User: How does a small protein grip a site made of strands and loops, where backbone groups need hydrogen-bond partners and nonpolar side chains lie among charged ones? My target is the gamma-butyrobetaine hydroxylase-like N-terminal domain-containing protein from Nitrobacteraceae.

Target sequence: MSVAPSKLARIDVAPARIGVSADLDALELVLDHGEQLRLPAGALRAACRCAFCVRARIDGVFPERFDGLAITGVAPIGGYAVNLAFSDGHNRGIYPWSLLRALGDE

Starting minibinder, 79 residues: PEERVVRIRGVRVRIRIDGRFVTITMIPPYSASLRKLRLVMREAMREVERMLAARGETSENFFILLNIRPVPEEEALNQ

Folding the sequences together gives this model.
């Protein structure tokens, strides 16, 4: 039995590949050990932790789901995260590698 | 870094390859539908694959970044 790296050790490692799908409906990742993840735009939008989204959850007005979204921007943030923009105009979310991996584990 | 500007379905698209990053910048009019932008993205990715193939590479080892920057209709037509 091989000894695999711990989950914690993998959380901070950048993916080998990250990119927006051609249909603009998902973020696609290839992890450093080869595992592939496909994260739908709606799931990514629902997971946003920016101040506005935190406030909306506190106020009880955060949408239960996000249908029909496209990803309209993907930009790196340092070596640890990406910023995502969506077709609903929301563009404040920062998604560390750890969050993206956690979303893939669901 | 390598850069190419193409017009796809009337939308100006800039493709920049720099290190392991491919940045696709689309400059559509505000009137462009999401359906049209998806079609543009599919064609842009084919162009990306052609550019990478000319270098002996494929997109599987690249970060595919995206920046969609809508502009007023007259500006989109002039650029």
């Amino acid at each position: 039995m091989s000894v695999a790296p711990s989950k914690l050790a993998r959380i901070d490692v950048a993916p080998a590949r990250i990119g927006v799908s051609a249909d603009l409906d998902a973020l696609e990742l290839v992890l450093d050990h080869g595992e592939q993840l496909r994260l739908p735009a709606g799931a990514l939008r629902a997971a946003c932790r920016c101040a506005f989204c935190v406030r909306a959850r506190i106020d009880g007005v955060f949408p239960e789901r996000f249908d029909g979204l496209a990803i309209t921007g993907v930009a790196p943030i340092g070596g640890y995260a990406v910023n995502l923009a969506f077709s609903d105009g929301h563009n404040r979310g920062i998604y560390p590698w750890s969050l993206l991996r956690a979303l893939g584990d669901e | 870094p390598e850069e190419r500007v193409v017009r796809i379905r009337g939308v100006r698209v800039r493709i920049r390859i720099d290190g392991r990053f491919v940045t696709i910048t689309m400059i559509p009019p505000y009137s462009a539908s999401l359906r049209k932008l998806r079609l543009v993205m599919r064609e842009a990715m084919r162009e990306v694959e052609r550019m990478l193939a000319a270098r002996g590479e494929t997109s599987e080892n690249f970060f595919i970044l995206l920046n969609i920057r809508p502009v007023p209709e007259e500006e989109a037509l002039n650029q």

Reply: The binder lays its fourth strand against the target's strands and its first helix over neighbouring loops. All structures and binding outcomes here are predictions, with no measured affinities behind them. Each variant is compared with the parent, the best design so far.

User: Arg42, in the binder's helix, touches target Ala22 and forms a salt bridge with Asp23. Does p.Arg42Lys make a better binder?

Reply: Yes, it is predicted to, and this becomes the parent. Lys42 keeps the salt bridge but leaves Ala22, so the contacts don't explain the gain.

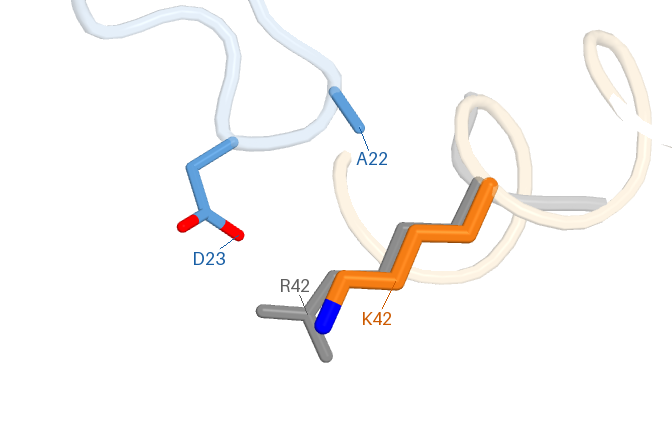
The p.Arg42Lys site beside Ala22 and Asp23, with the old side chain gray, the new one orange and target residues blue. Dashes in these pictures mark polar contacts in a single prediction; the discussion ignores those that don't recur across predictions.

User: In the helix, Arg38 rests on target Asp23 and Leu24 and hydrogen-bonds to the Asp23 backbone. In the strand, Leu65 touches target Val74 and Pro76. Can I order p.Arg38Asp with p.Leu65Met without losing binding?

Reply: No, predicted binding drops sharply, and no reliable complex emerges. A carboxylate near Asp23 could be repelled, though this variant cannot separate the two substitutions.

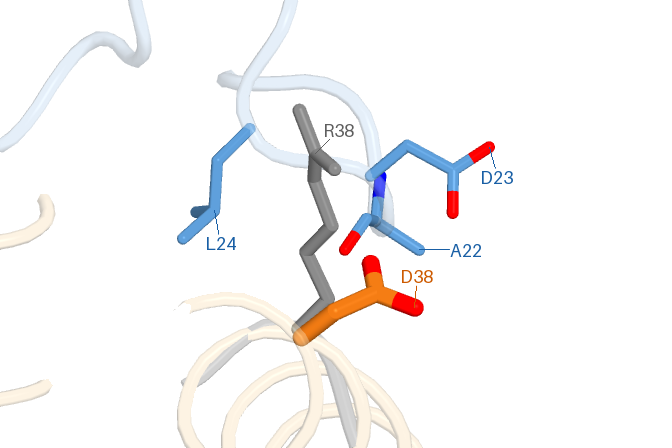
The p.Arg38Asp site, overlaid on the parent's pose, with target Ala22, Asp23 and Leu24.

User: The binder's loop residue Ser59 grazes target Arg17, and its strand residue Phe62 grazes Arg17 and Ile18. Does p.Ser59Leu with p.Phe62Lys impair binding?

Reply: No, predicted binding improves, and both carry forward. Leu59 lies against Arg17, Lys62 makes a backbone hydrogen bond with Ile18, and binder Arg20 gains one to the target's Pro15 backbone. Better strand pairing may contribute, but neither substitution can take sole credit.

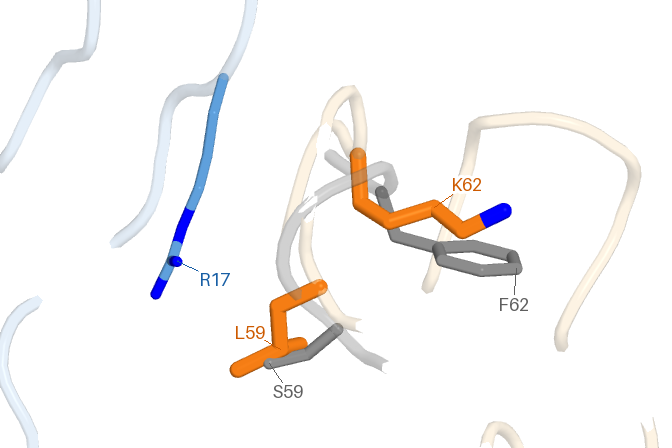
The p.Ser59Leu and p.Phe62Lys sites with target Arg17.

User: Binder Arg38 still sits on Asp23 and Leu24, while Ile64 pairs its backbone with target Ile18. Would you expect p.Arg38Ile with p.Ile64Leu to destabilise the complex?

Reply: No, predicted stability stays about the same, so the parent stands. Ile38 loses the hydrogen bond but covers both target residues, Leu64 keeps the pairing, and binder Met45 reaches target Ala22. Nonpolar bulk may do much of the work at 38.

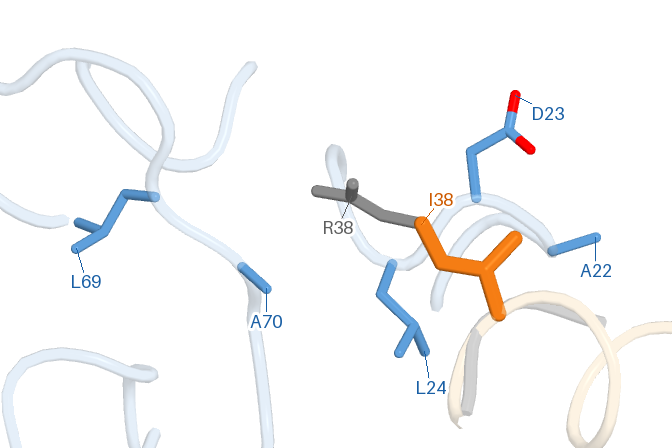
The p.Arg38Ile site with target Ala22, Asp23, Leu24, Leu69 and Ala70.

User: Phe63, in the binder's strand, nestles against target Pro15, Ile18 and Trp97. Quick check on p.Phe63Trp: gain, loss or wash?

Reply: A predicted wash, and it is not adopted. The larger ring also reaches target Ala14 and Arg17 and hydrogen-bonds to the Pro15 backbone. However, binder Lys62 loses its bond to Ile18, which may offset those additions.

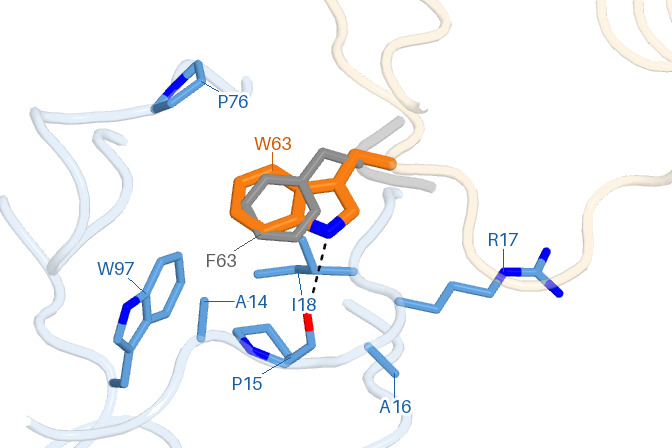
The p.Phe63Trp site among target Ala14 through Ile18, Pro76 and Trp97.

User: From a binder loop, Arg20 hydrogen-bonds to the backbone of target Pro15 and Ala16. Does p.Arg20His enhance binding?

Reply: No, computed binding is essentially unaltered, and the parent stays. His20 makes no lasting target contact, so those bonds seem dispensable, perhaps because water serves the backbone about as well.

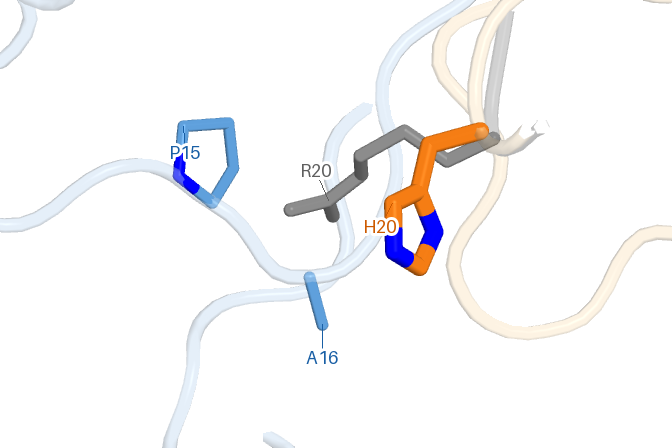
The p.Arg20His site beside target Pro15 and Ala16.

User: Binder Leu59 leans on Arg17, and Phe63 on Pro15, Ile18 and Trp97. Does combining p.Leu59Val with p.Phe63Trp give a better binder?

Reply: No, it is predicted to be no different, and neither is kept. Val59 only brushes Arg17, while Trp63 adds target Ala14, Arg17 and Pro76. Binder Ile64 gains a backbone bond to target Val20, but the Lys62 bond to Ile18 and the Arg20 bond to Pro15 disappear. Gains and losses plausibly cancel.

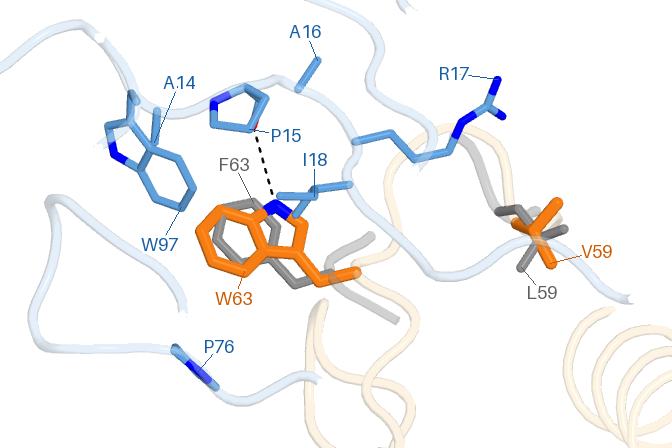
The p.Leu59Val and p.Phe63Trp sites with target Ala14 through Ile18, Pro76 and Trp97.

User: Leu66, in the binder's strand, covers target Val20, Thr72 and Gly73 and pairs its backbone with Val74. Binder Arg20 holds the Pro15 and Ala16 backbone. Is p.Arg20Ala with p.Leu66Ile safe to order?

Reply: No, binding is expected to fall steeply. Ala20 has no stable target contact. Ile66 keeps the pairing and touches Gly73 and Val74, but leaves Val20 and Thr72. Since histidine at 20 loses the same bonds harmlessly, I suspect isoleucine's branching near the backbone fits poorly, though that is not isolated.

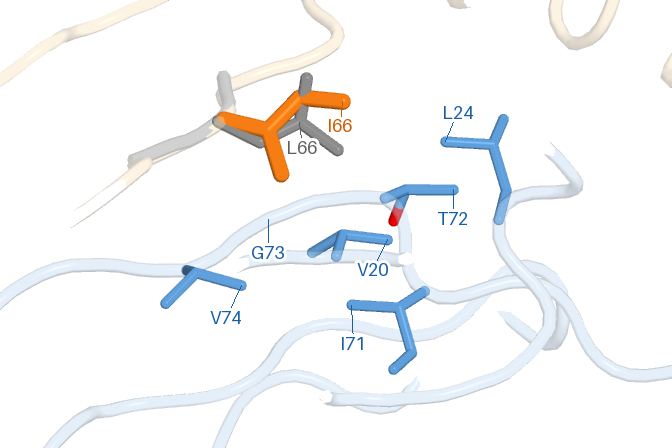
The p.Leu66Ile site with target Val20, Leu24 and Ile71 through Val74.

User: In this parent, Lys42 touches target Ala22 and bridges to Asp23, and Lys62 pairs with Ile18. Does p.Lys42Arg with p.Lys62Met impair binding?

Reply: Yes, in the prediction it does. Arg42 keeps the salt bridge and Met62 the backbone bond, so the contacts offer little explanation, and either substitution could be responsible.

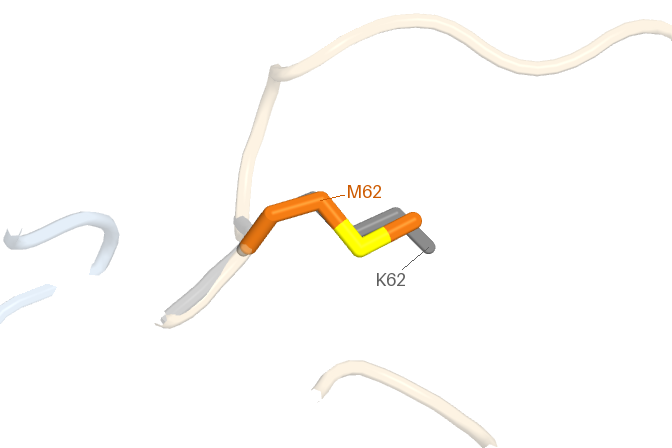
The p.Lys62Met site, with no target residue close enough to draw.

User: Leu34, in the binder's helix, rests on target Ala70. Would p.Leu34Gly destabilise the complex?

Reply: Yes, severely: the prediction no longer settles on a dependable binding mode. Glycine removes the nonpolar side chain and favors helices poorly, so it probably weakens both the contact and the helix presenting it.

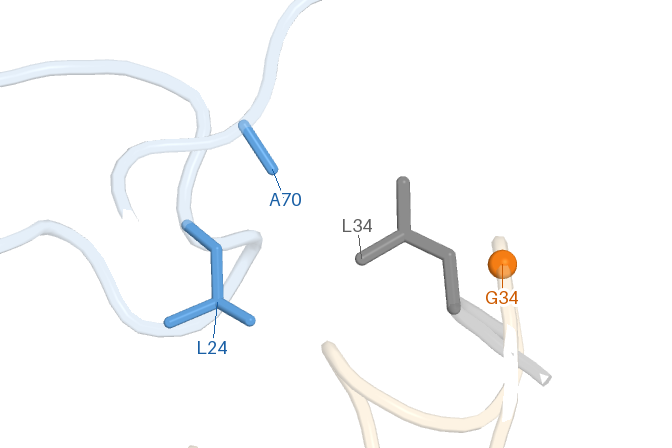
The p.Leu34Gly site, overlaid on the parent's pose, with target Leu24 and Ala70.

User: Binder Arg38 covers Asp23 and Leu24, and Leu66 covers Val20, Thr72 and Gly73. What about p.Arg38Asn with p.Leu66Ile: gain, loss or wash?

Reply: A large predicted loss, with no trustworthy placement of the binder. Short, polar asparagine may cover Leu24 poorly, but Ile66 also appears in an earlier steep drop, so the blame stays undivided.

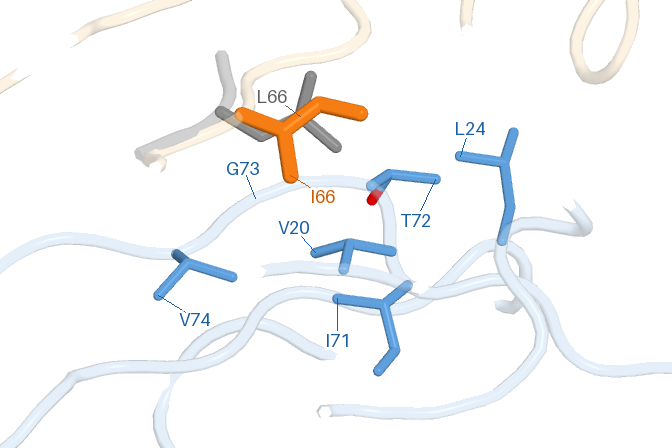
The p.Leu66Ile site amid target Val20, Leu24 and Ile71 through Val74.

User: Binder Leu59 contacts Arg17, and Lys62 bonds to the Ile18 backbone. Does p.Leu59Val with p.Lys62Phe enhance binding?

Reply: No, it reduces modelled binding. Val59 hardly reaches Arg17, and Phe62 skims target Ala16, Arg17 and Ile18 without the backbone bond. Binder Arg20 also releases Pro15. The ring may unsettle this end of the strand, although valine could contribute.

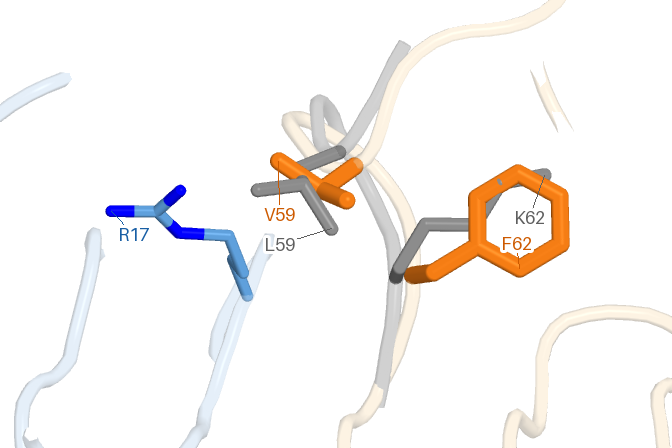
The p.Leu59Val and p.Lys62Phe sites with target Arg17.

User: Take binder Arg38 alone, with its hold on Asp23 and Leu24. Does p.Arg38Asp make a better binder?

Reply: No, a far worse one in the prediction, with no credible docked arrangement. This substitution alone could therefore account for the earlier drop alongside p.Leu65Met. Aspartate likely gives up nonpolar coverage while placing negative charge beside Asp23.

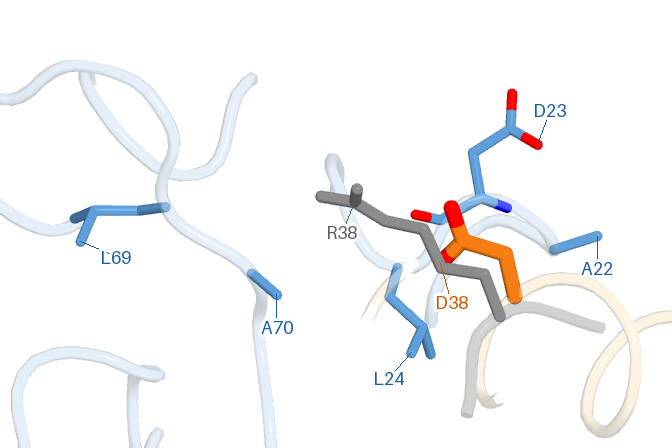
The p.Arg38Asp site with target Ala22, Asp23, Leu24, Leu69 and Ala70.

User: Binder Lys42 meets Ala22 and Asp23, and Leu59 meets Arg17. Can I order p.Lys42Arg with p.Leu59Val without worry?

Reply: Yes, predicted binding holds steady, though the parent stays. Arg42 keeps the salt bridge, and Val59 mostly withdraws from Arg17. Lysine's earlier edge at 42 may thus depend on context. Tolerance of this pair also points to position 62 in the two losses involving it.

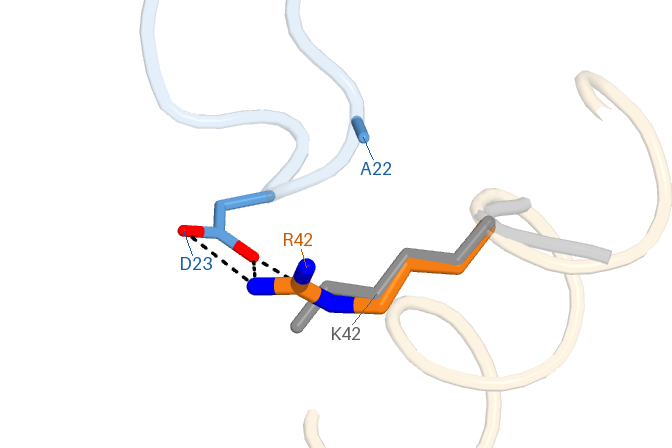
The p.Lys42Arg site beside target Ala22 and Asp23.

User: Binder Lys62 contacts target Ile18 through its backbone. Does p.Lys62Tyr alone impair binding?

Reply: Yes, computed binding is impaired. Like phenylalanine, Tyr62 only skims Ala16, Arg17 and Ile18, and both its backbone bond and the Arg20 bond to Pro15 are lost. That cannot be the whole explanation, since the methionine variant keeps these bonds and still suffers. Lysine's charge or solvent compatibility may matter.

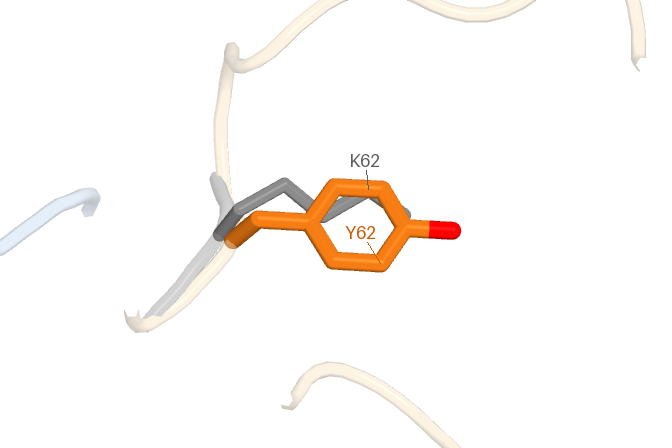
The p.Lys62Tyr site, with no target residue near enough to show.

User: Binder Phe63 sits against Pro15, Ile18 and Trp97, and Ile64 pairs with Ile18. Would you expect p.Phe63Trp with p.Ile64Thr to destabilise the complex?

Reply: No, the complex is predicted to be stabilised, and both carry forward. Trp63 adds Ala14, Arg17 and the Pro15 backbone bond, Thr64 keeps the pairing, and this time Lys62 stays bonded to Ile18. Tryptophan alone is neutral, so the smaller, strand-friendly threonine may help accommodate it or bring a benefit of its own.

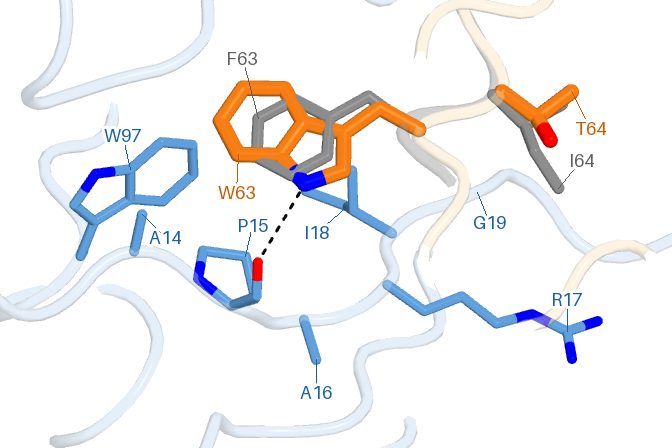
The p.Phe63Trp and p.Ile64Thr sites with target Ala14 through Gly19 and Trp97.

User: Which design comes out best overall?

Reply: That last variant, predicted to bind far better than the start, with a confidently modelled interface. It carries p.Arg42Lys, p.Ser59Leu, p.Phe62Lys, p.Phe63Trp and p.Ile64Thr.

Final sequence: PEERVVRIRGVRVRIRIDGRFVTITMIPPYSASLRKLRLVMKEAMREVERMLAARGETLENKWTLLNIRPVPEEEALNQ

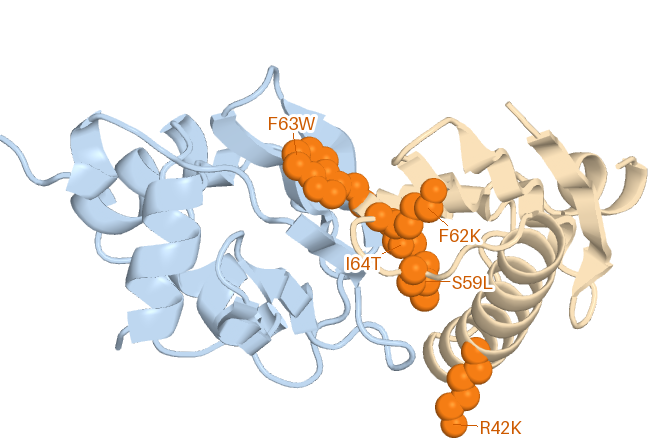
The whole final complex, with the target pale blue, the binder pale orange and side chains that differ from the start as orange spheres.

User: What does this target want from a binder?

Reply: The predictions favor a strand paired along its backbone: binder 62 and 64 with target Ile18, 66 with Val74, and 68 with Thr72. They favor lysine at 62, tryptophan at 63 against Pro15, Ile18 and Trp97 when threonine is at 64, and leucine at 66 over Val20. Binder Leu65 adds nonpolar contact with Pro76.

In the helix, they favor leucine at 34, near target Ala70 and Ser87, and arginine or possibly isoleucine at 38, over Asp23 and Leu24. Binder Met41, never varied, covers Ala22 and Leu24. Positions 20, 42 and 59 look more forgiving, and the last two make no steady contact in the final model.

The predictions argue against glycine at 34, aspartate at 38, and phenylalanine or tyrosine at 62. Asparagine at 38, methionine at 62 and isoleucine at 66 are also suspect, though each appears only alongside another substitution.